# A helical minibinder against a Spo0A C-terminal domain protein

The target was a Eubacteriales protein containing the C-terminal domain of the sporulation initiation factor Spo0A. Its site comprised several helices and their adjoining loops, with hydrophobic and charged side chains close together.

Target sequence: MRQKIQLLLHRAGVFNYYCGYQYFIRSVELAVQDPDRLQSIQKEIYIIVASEFRTTITSVERDIRTIRDVMMKNGGEQLLIQMTGSSAWSHKVPYPRDLIAIFCDYLLRECC

The binder had 77 residues and approached the site with its first and third helices.

Starting sequence: PRSIREAYRAYWRAWEQLREEAKRRGLSKEEKEEMRRRLGQAFLAAFPAEFDDENERRRAERMANFGFNLMKLYADD

A model of the two together, with the target as the first chain:
Amino acid sequence: MRQKIQLLLHRAGVFNYYCGYQYFIRSVELAVQDPDRLQSIQKEIYIIVASEFRTTITSVERDIRTIRDVMMKNGGEQLLIQMTGSSAWSHKVPYPRDLIAIFCDYLLRECC
Amino acid sequence: PRSIREAYRAYWRAWEQLREEAKRRGLSKEEKEEMRRRLGQAFLAAFPAEFDDENERRRAERMANFGFNLMKLYADD
């Protein structure tokens, strides 16, 4: 699962030297374990990630927003269209929570 | 009996097929939204009902809510 997330991120120009790289991967993993966590992402995902990486929820949020921005700058529109089957991404930029949800959905449908 | 993930994939494929049907028929934005809402409500009811075990049913309910919200997120004409 982690390797698949890494491959998708690499296709969109997101590599391990971004501070949010590990935060994003871990957030997706937690969402796949229980997608209901996305309903209260700060309490169910970001607090756990912040604890594990010994940082703050605010830093996790900011650094994941940077991940989203890098992806959308580096072909993320086409990647998200391929992942979701939806042309919506030609006209809108996902919120970070939505991006985590998209990756979660992709892994639930495509990954064994 | 199929797993929760297998059921999720099957309902998702059905939704994708209906989305393509709506596109082919040229439905308006309002008609697509109503179709999505009705399909989402059917998904919320039907998916958890496949599971008799209470813990599996509750997990299926959470998965159905997740899929329902994705139908909203992916809906852009």

Every structure and binding outcome here was computed rather than measured. Each step modified the incumbent, the best design up to that point.

## The contact face of helix 3

The first step changed binder arginine 62 to tryptophan. The arginine had formed a salt bridge with target Asp34 and rested against Asp36. Predicted recognition of the target was far poorer in this variant than in the starting design. No reliable binding arrangement emerged, plausibly because a bulky, neutral ring could not complement that acidic patch.

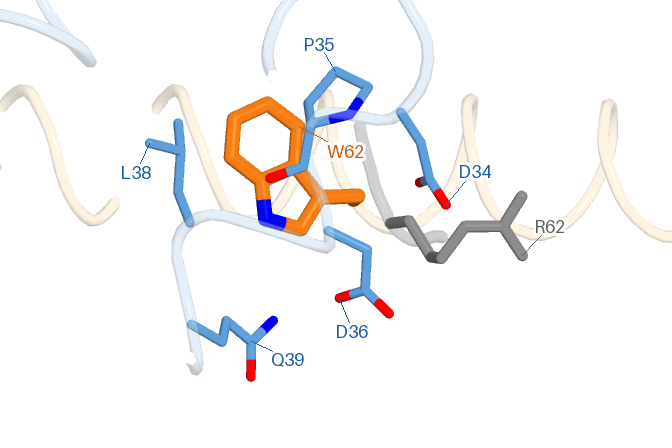
Arginine 62 to tryptophan near target Asp34, Pro35 and Asp36, with the old side chain gray, the new one orange and target residues blue. Throughout, dashed lines are the polar contacts of just the one model drawn; some don't hold up in repeat predictions, and the text doesn't count them.

Next came leucine 73 to lysine. The leucine had nestled against target Trp89, Asp98 and Ile102, its backbone hydrogen-bonded to Lys92. Following this replacement, the binder was predicted to bind far more weakly, and its placement became uncertain. Even with Asp98 nearby, burying a charge among hydrophobic groups was probably costly.

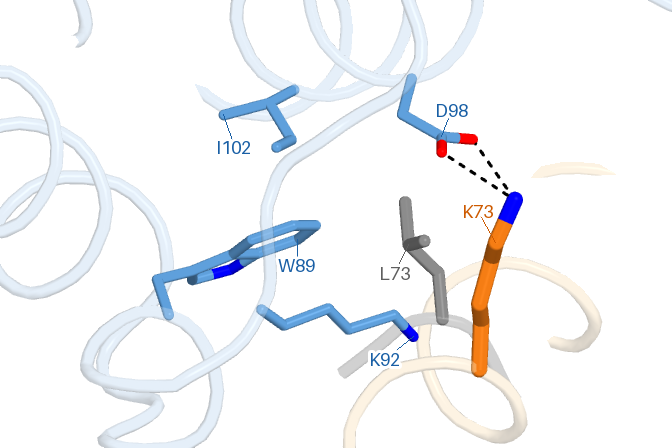
Leucine 73 to lysine beside target Trp89, Lys92, Asp98 and Ile102.

One turn back, leucine 70 to lysine altered a side chain lying on target Ala101 and Asp105. The modelling suggested much looser binding than the incumbent's, with no dependable geometry. A possible pairing with the aspartate apparently could not repay the loss of nonpolar packing.

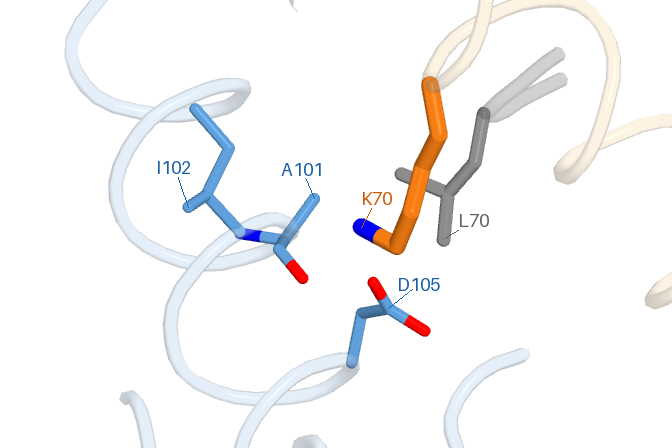
Leucine 70 to lysine, superimposed on the earlier design's pose, with target Ala101, Ile102 and Asp105.

Leucine 73 to isoleucine revisited the contact with target Trp89, Asp98 and Ile102. This was likely detrimental to binding relative to the incumbent, though less so than lysine. Isoleucine kept Trp89, Asp98 and the backbone bond to Lys92 but lost Ile102, suggesting that shape mattered here as well as hydrophobicity.

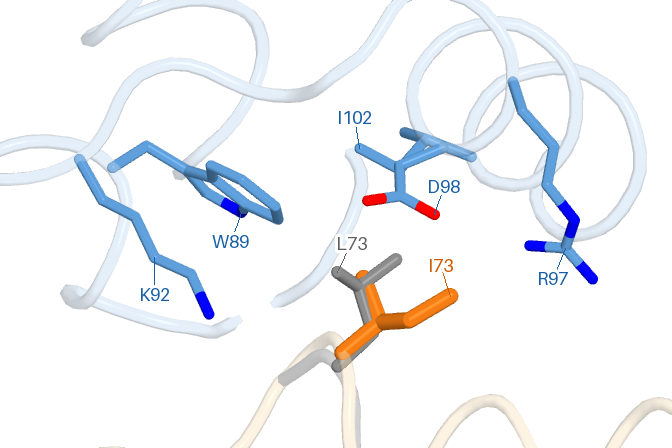
Leucine 73 to isoleucine among target Trp89, Lys92, Asp98 and Ile102.

## Across the target's C-terminal helix

The next step combined tryptophan 12 to threonine in helix 1 with arginine 59 to phenylalanine in helix 3. The tryptophan had leaned on target Arg109, while the arginine had no consistent partner. The prediction for this pair: binding went down sharply. Thr12 still met Arg109, and Phe59 only grazed target Gln33 and Pro35. Losing the broad indole surface may have hurt, but the two effects could not be separated.

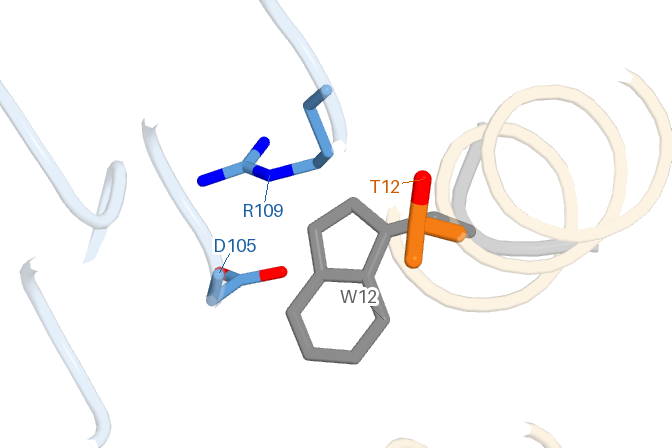
Tryptophan 12 to threonine opposite target Asp105 and Arg109.

Phenylalanine 66 to isoleucine removed a central ring that had contacted target Pro35, Leu38, Ala101, Cys104, Asp105 and Leu108. In this variant, computed recognition was far poorer than in the incumbent, and the complex was ill defined. Isoleucine branches next to the backbone, which may have suited neither the available space nor the binder's helix.

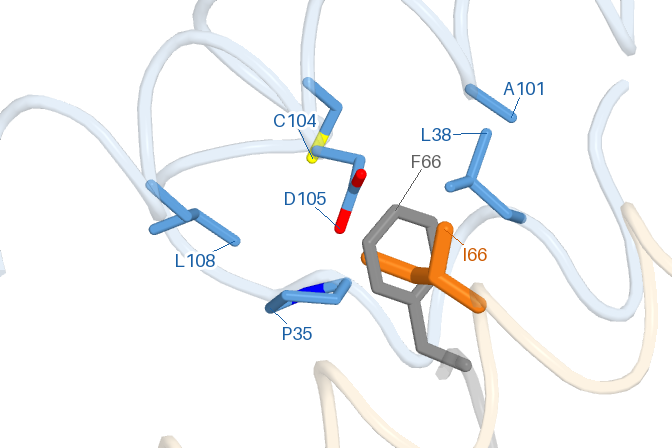
Phenylalanine 66 to isoleucine amid target Pro35, Leu38, Ala101, Cys104, Asp105 and Leu108.

Asparagine 69 to serine was then paired with leucine 73 to aspartate. The asparagine had merely brushed target Gln39, whereas the leucine sat against Trp89, Asp98 and Ile102. After these replacements, the binder was expected to bind far more weakly, and it could not be placed reliably. A carboxylate beside target Asp98 was the likelier culprit, although the serine was never tested alone.

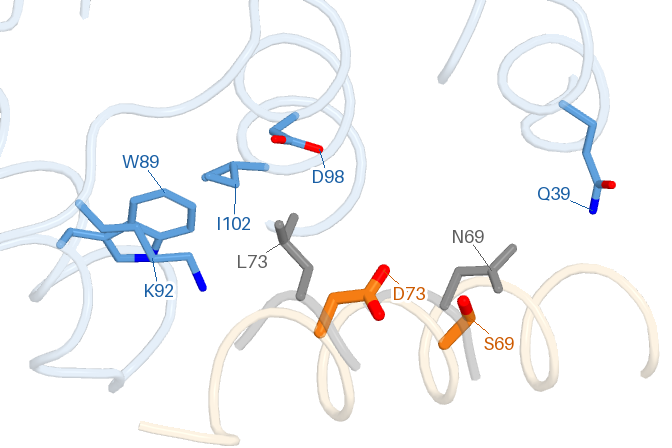
Leucine 73 to aspartate and asparagine 69 to serine, with target Gln39, Trp89, Asp98 and Ile102.

Another step joined aspartate 52 to proline, in a binder loop without lasting target contact, with phenylalanine 66 to leucine, where the ring spanned target Pro35, Leu38 and the C-terminal helix. The modelled complex suggested much tighter binding, and this design became the incumbent, carrying both replacements forward.

Leu66 covered a smaller patch, target Pro35, Ala101 and Asp105, and Pro52 stayed off the interface. Meanwhile, binder Tyr8 and Trp12 gained packing against Asp105, and Trp12 also hydrogen-bonded to it. The smaller leucine may have let helix 1 settle closer, or the proline may have stiffened the loop. Neither could be credited alone.

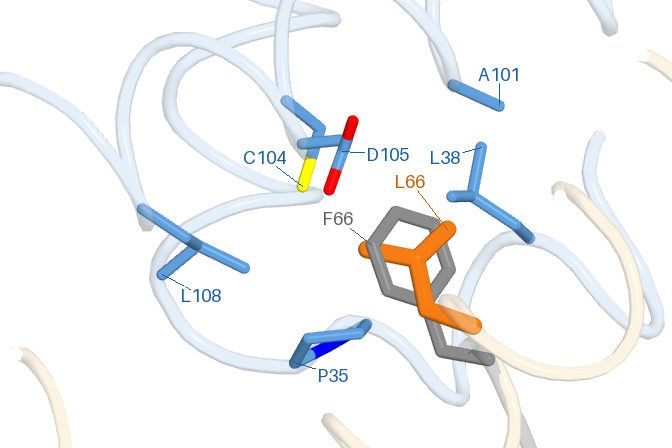
Phenylalanine 66 to leucine facing target Pro35, Leu38, Ala101, Cys104, Asp105 and Leu108.

## The middle of helix 1 and the start of helix 3

Tryptophan 12 to threonine was next combined with proline 48 to arginine. The tryptophan now engaged target Asp105 and Arg109, while the proline, in helix 2, had no regular target contact. The pair was likely very detrimental to binding relative to the incumbent. No trustworthy complex resulted, possibly because threonine was too short to replace the indole's contacts.

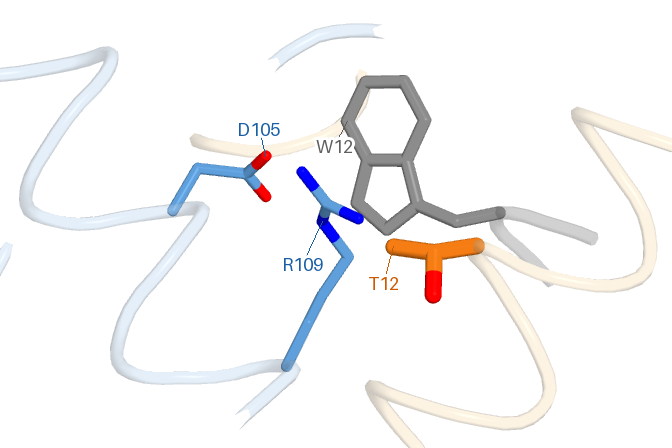
Tryptophan 12 to threonine near target Asp105 and Arg109.

Tryptophan 12 to threonine and arginine 59 to phenylalanine then recurred on the new background. Here Trp12 touched target Asp105 and Arg109, and Arg59 hydrogen-bonded to the backbone of target Val32 and Gln33. The computed result: binding fell steeply, leaving the binder's position unresolved. A phenyl ring cannot donate those hydrogen bonds, which may have compounded the loss of the tryptophan.

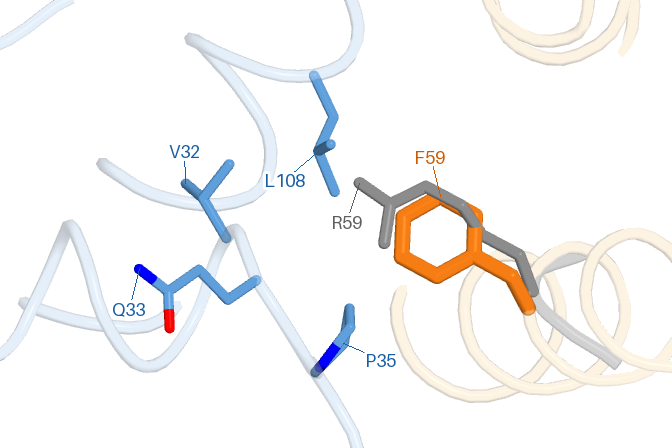
Arginine 59 to phenylalanine beside target Val32, Gln33, Pro35 and Leu108.

Glutamate 16 to leucine and arginine 62 to histidine together altered residues salt-bridged to target Arg109 and Asp34, respectively. Predicted recognition in this variant was far poorer than in the incumbent. Leu16 only skimmed target Thr84, while His62 hydrogen-bonded to Asp34 and stayed against Pro35 and Asp36. Binder Trp12 also lost target Asp105, and Leu66 lost Ala101. A mostly neutral histidine probably served the acidic patch less well than arginine, though the leucine may have contributed.

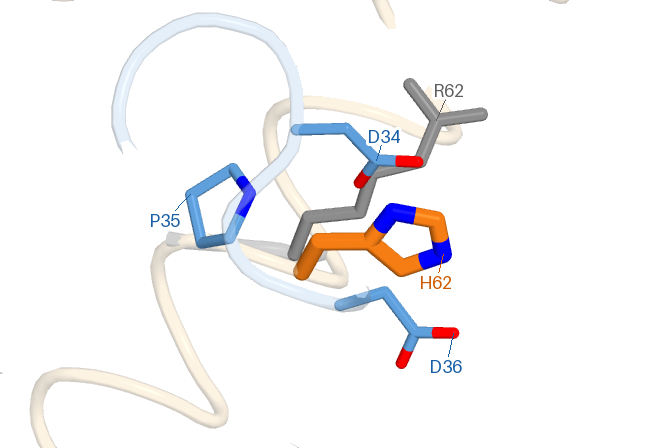
Arginine 62 to histidine against target Asp34, Pro35 and Asp36.

Tryptophan 12 to threonine was then made alone, removing the indole from target Asp105 and Arg109. Following it, the binder was predicted to bind far more weakly, with no convincing orientation. Threonine's small surface and modest helix propensity were both plausible causes. This replacement could thus account for the losses when it accompanied Arg48 or Phe59, whose own effects remained unknown.

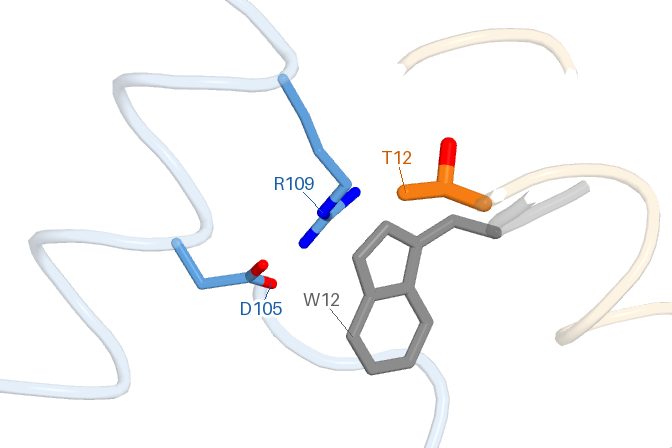
Tryptophan 12 to threonine alongside target Asp105 and Arg109.

## The binder's N-terminus and the polar contacts of helix 1

Arginine 2 to proline changed a binder loop residue with no persistent target partner. The modelling suggested that this greatly loosened binding versus the incumbent, and it yielded no clear complex. The contacts did not explain the result.

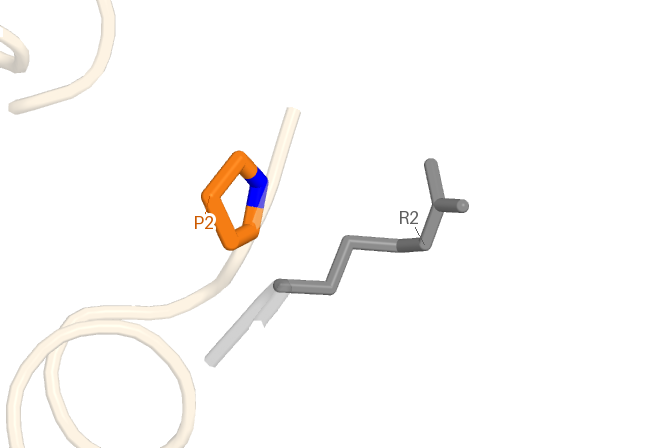
Arginine 2 to proline, with no target residue close enough to be drawn.

Arginine 5 to lysine came with tyrosine 8 to arginine. Arg5 had hydrogen-bonded to the backbone of target Arg109 and Glu110 and touched Cys112. Tyr8 had hydrogen-bonded to target Asp105 and lain across it, Leu108 and Arg109. Together the replacements were likely highly detrimental to binding, and the docking became unreliable. Trading an aromatic ring for a positive charge near Arg109 may have been responsible, as may lysine's shorter reach.

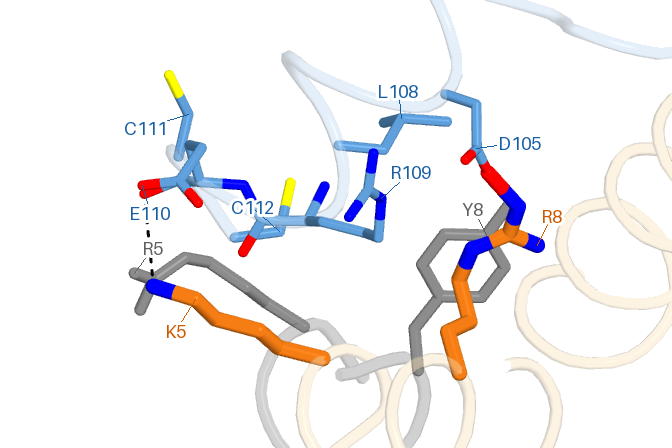
Tyrosine 8 to arginine and arginine 5 to lysine, with target Asp105, Leu108, Arg109, Glu110 and Cys112.

Glutamate 16 to glutamine put a neutral amide in place of the carboxylate paired with target Arg109. The prediction here: binding went up, and the glutamine was carried forward in a new incumbent.

Gln16 made only glancing contact with target Thr84 and Gly85, but binder Arg19 now rested on target Ser86. Binder Arg9 stopped packing against Arg109, and Trp12 let go of Asp105. Removing the charge may have freed Arg19, one turn along the helix, to reach the target loop. Apparently neither the salt bridge nor the tryptophan's hydrogen bond was essential, so their loss alone was unlikely to explain the earlier outcome with Leu16 and His62.

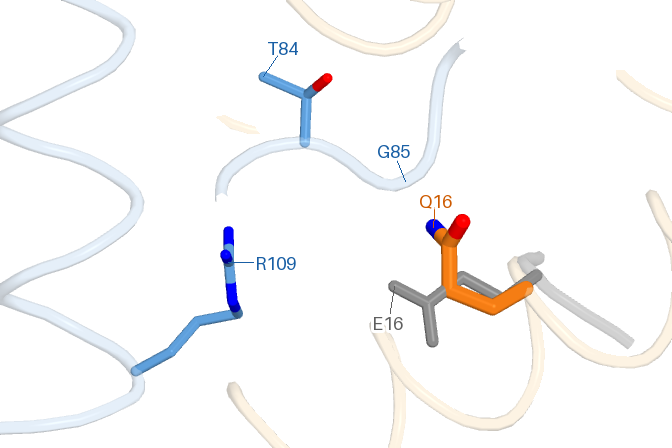
Glutamate 16 to glutamine near target Thr84, Gly85 and Arg109.

## The centre of the interface and its flank

Leucine 66 to proline was combined with leucine 70 to arginine. Both leucines had covered target Ala101 and Asp105, with Leu66 also reaching Pro35 and Cys104. In this variant, modelled recognition was far poorer than in the incumbent, and no credible arrangement was found. Proline probably distorted helix 3, and arginine brought charge where lysine had already fared badly.

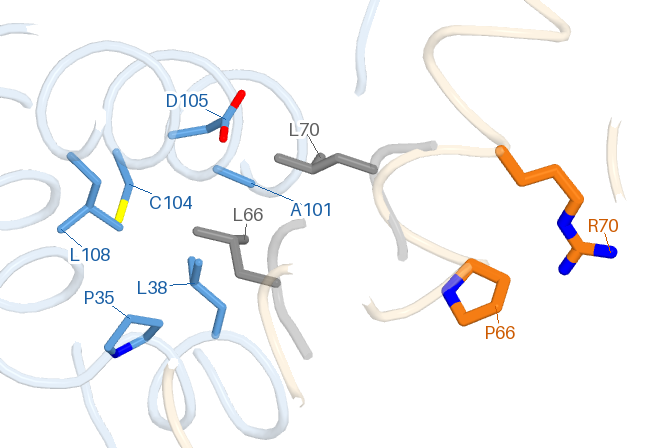
Leucine 66 to proline and leucine 70 to arginine, superimposed on the earlier design's pose, with target Pro35, Ala101, Cys104 and Asp105.

Arginine 9 to valine accompanied leucine 66 to valine. The arginine had hydrogen-bonded to the backbone of target Arg109, and the leucine had sat among Pro35, Ala101, Cys104 and Asp105. Following these replacements, the binder was expected to bind far more weakly than the incumbent.

The binder shifted, leaving Val9 without a stable partner and Val66 against target Leu38 and Gln39. Binder Arg19 and Lys23 gained hydrogen bonds to the backbone of target Thr84 and Gly85, and Trp12 met Asp105 again, but Tyr8 lost Asp105 and Arg5 lost Arg109. The short valine at 66 may have filled the centre poorly, or losing Arg9 may have released helix 1.

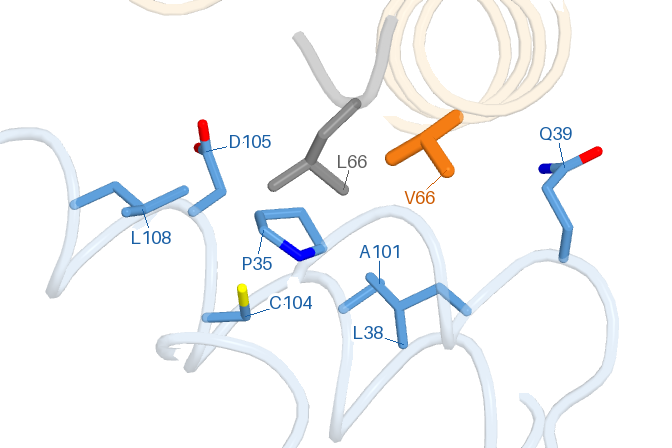
Leucine 66 to valine with target Pro35, Leu38, Gln39, Ala101, Cys104 and Asp105.

## The whole interface

The best design carried aspartate 52 to proline, phenylalanine 66 to leucine and glutamate 16 to glutamine, and was predicted to bind far better than the starting one.

Final sequence: PRSIREAYRAYWRAWQQLREEAKRRGLSKEEKEEMRRRLGQAFLAAFPAEFPDENERRRAERMANLGFNLMKLYADD

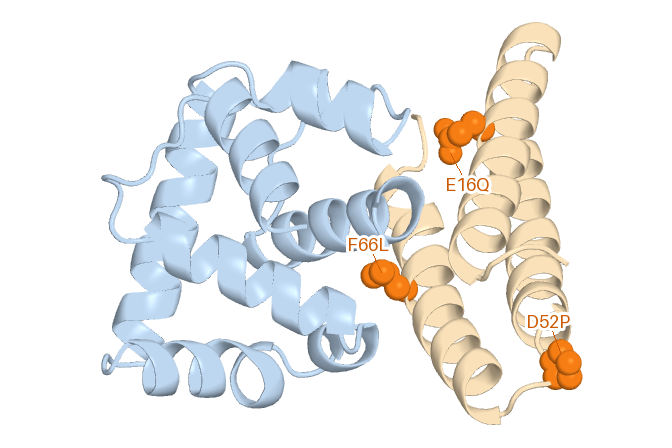
The final complex, with the target pale blue, the binder pale orange and side chains that differ from the start as orange spheres.

On helix 3, the predictions favored leucines at binder positions 66, 70 and 73, covering the target from Pro35 across Ala101 to Ile102 and Trp89. Beside them they favored arginine at 62, facing target Asp34 and Asp36. Binder Arg59, Met63 and Tyr74 also contacted the target, though none was varied alone.

On helix 1, they favored a large aromatic side chain, tryptophan, at 12 against target Arg109, and glutamine over glutamate at 16. The best design also kept Tyr8 hydrogen-bonded to target Asp105, with Arg5 and Arg9 along the target's C-terminal end, although these were changed only in pairs.

The predictions argued against charge in the leucine stripe, side chains branched next to the backbone at 12, 66 or 73, tryptophan at 62, and proline at 2 or, probably, 66. Overall, they favored a closely fitting nonpolar centre, flanked by aromatic residues and by arginines that reached the target's acidic patch and exposed backbone.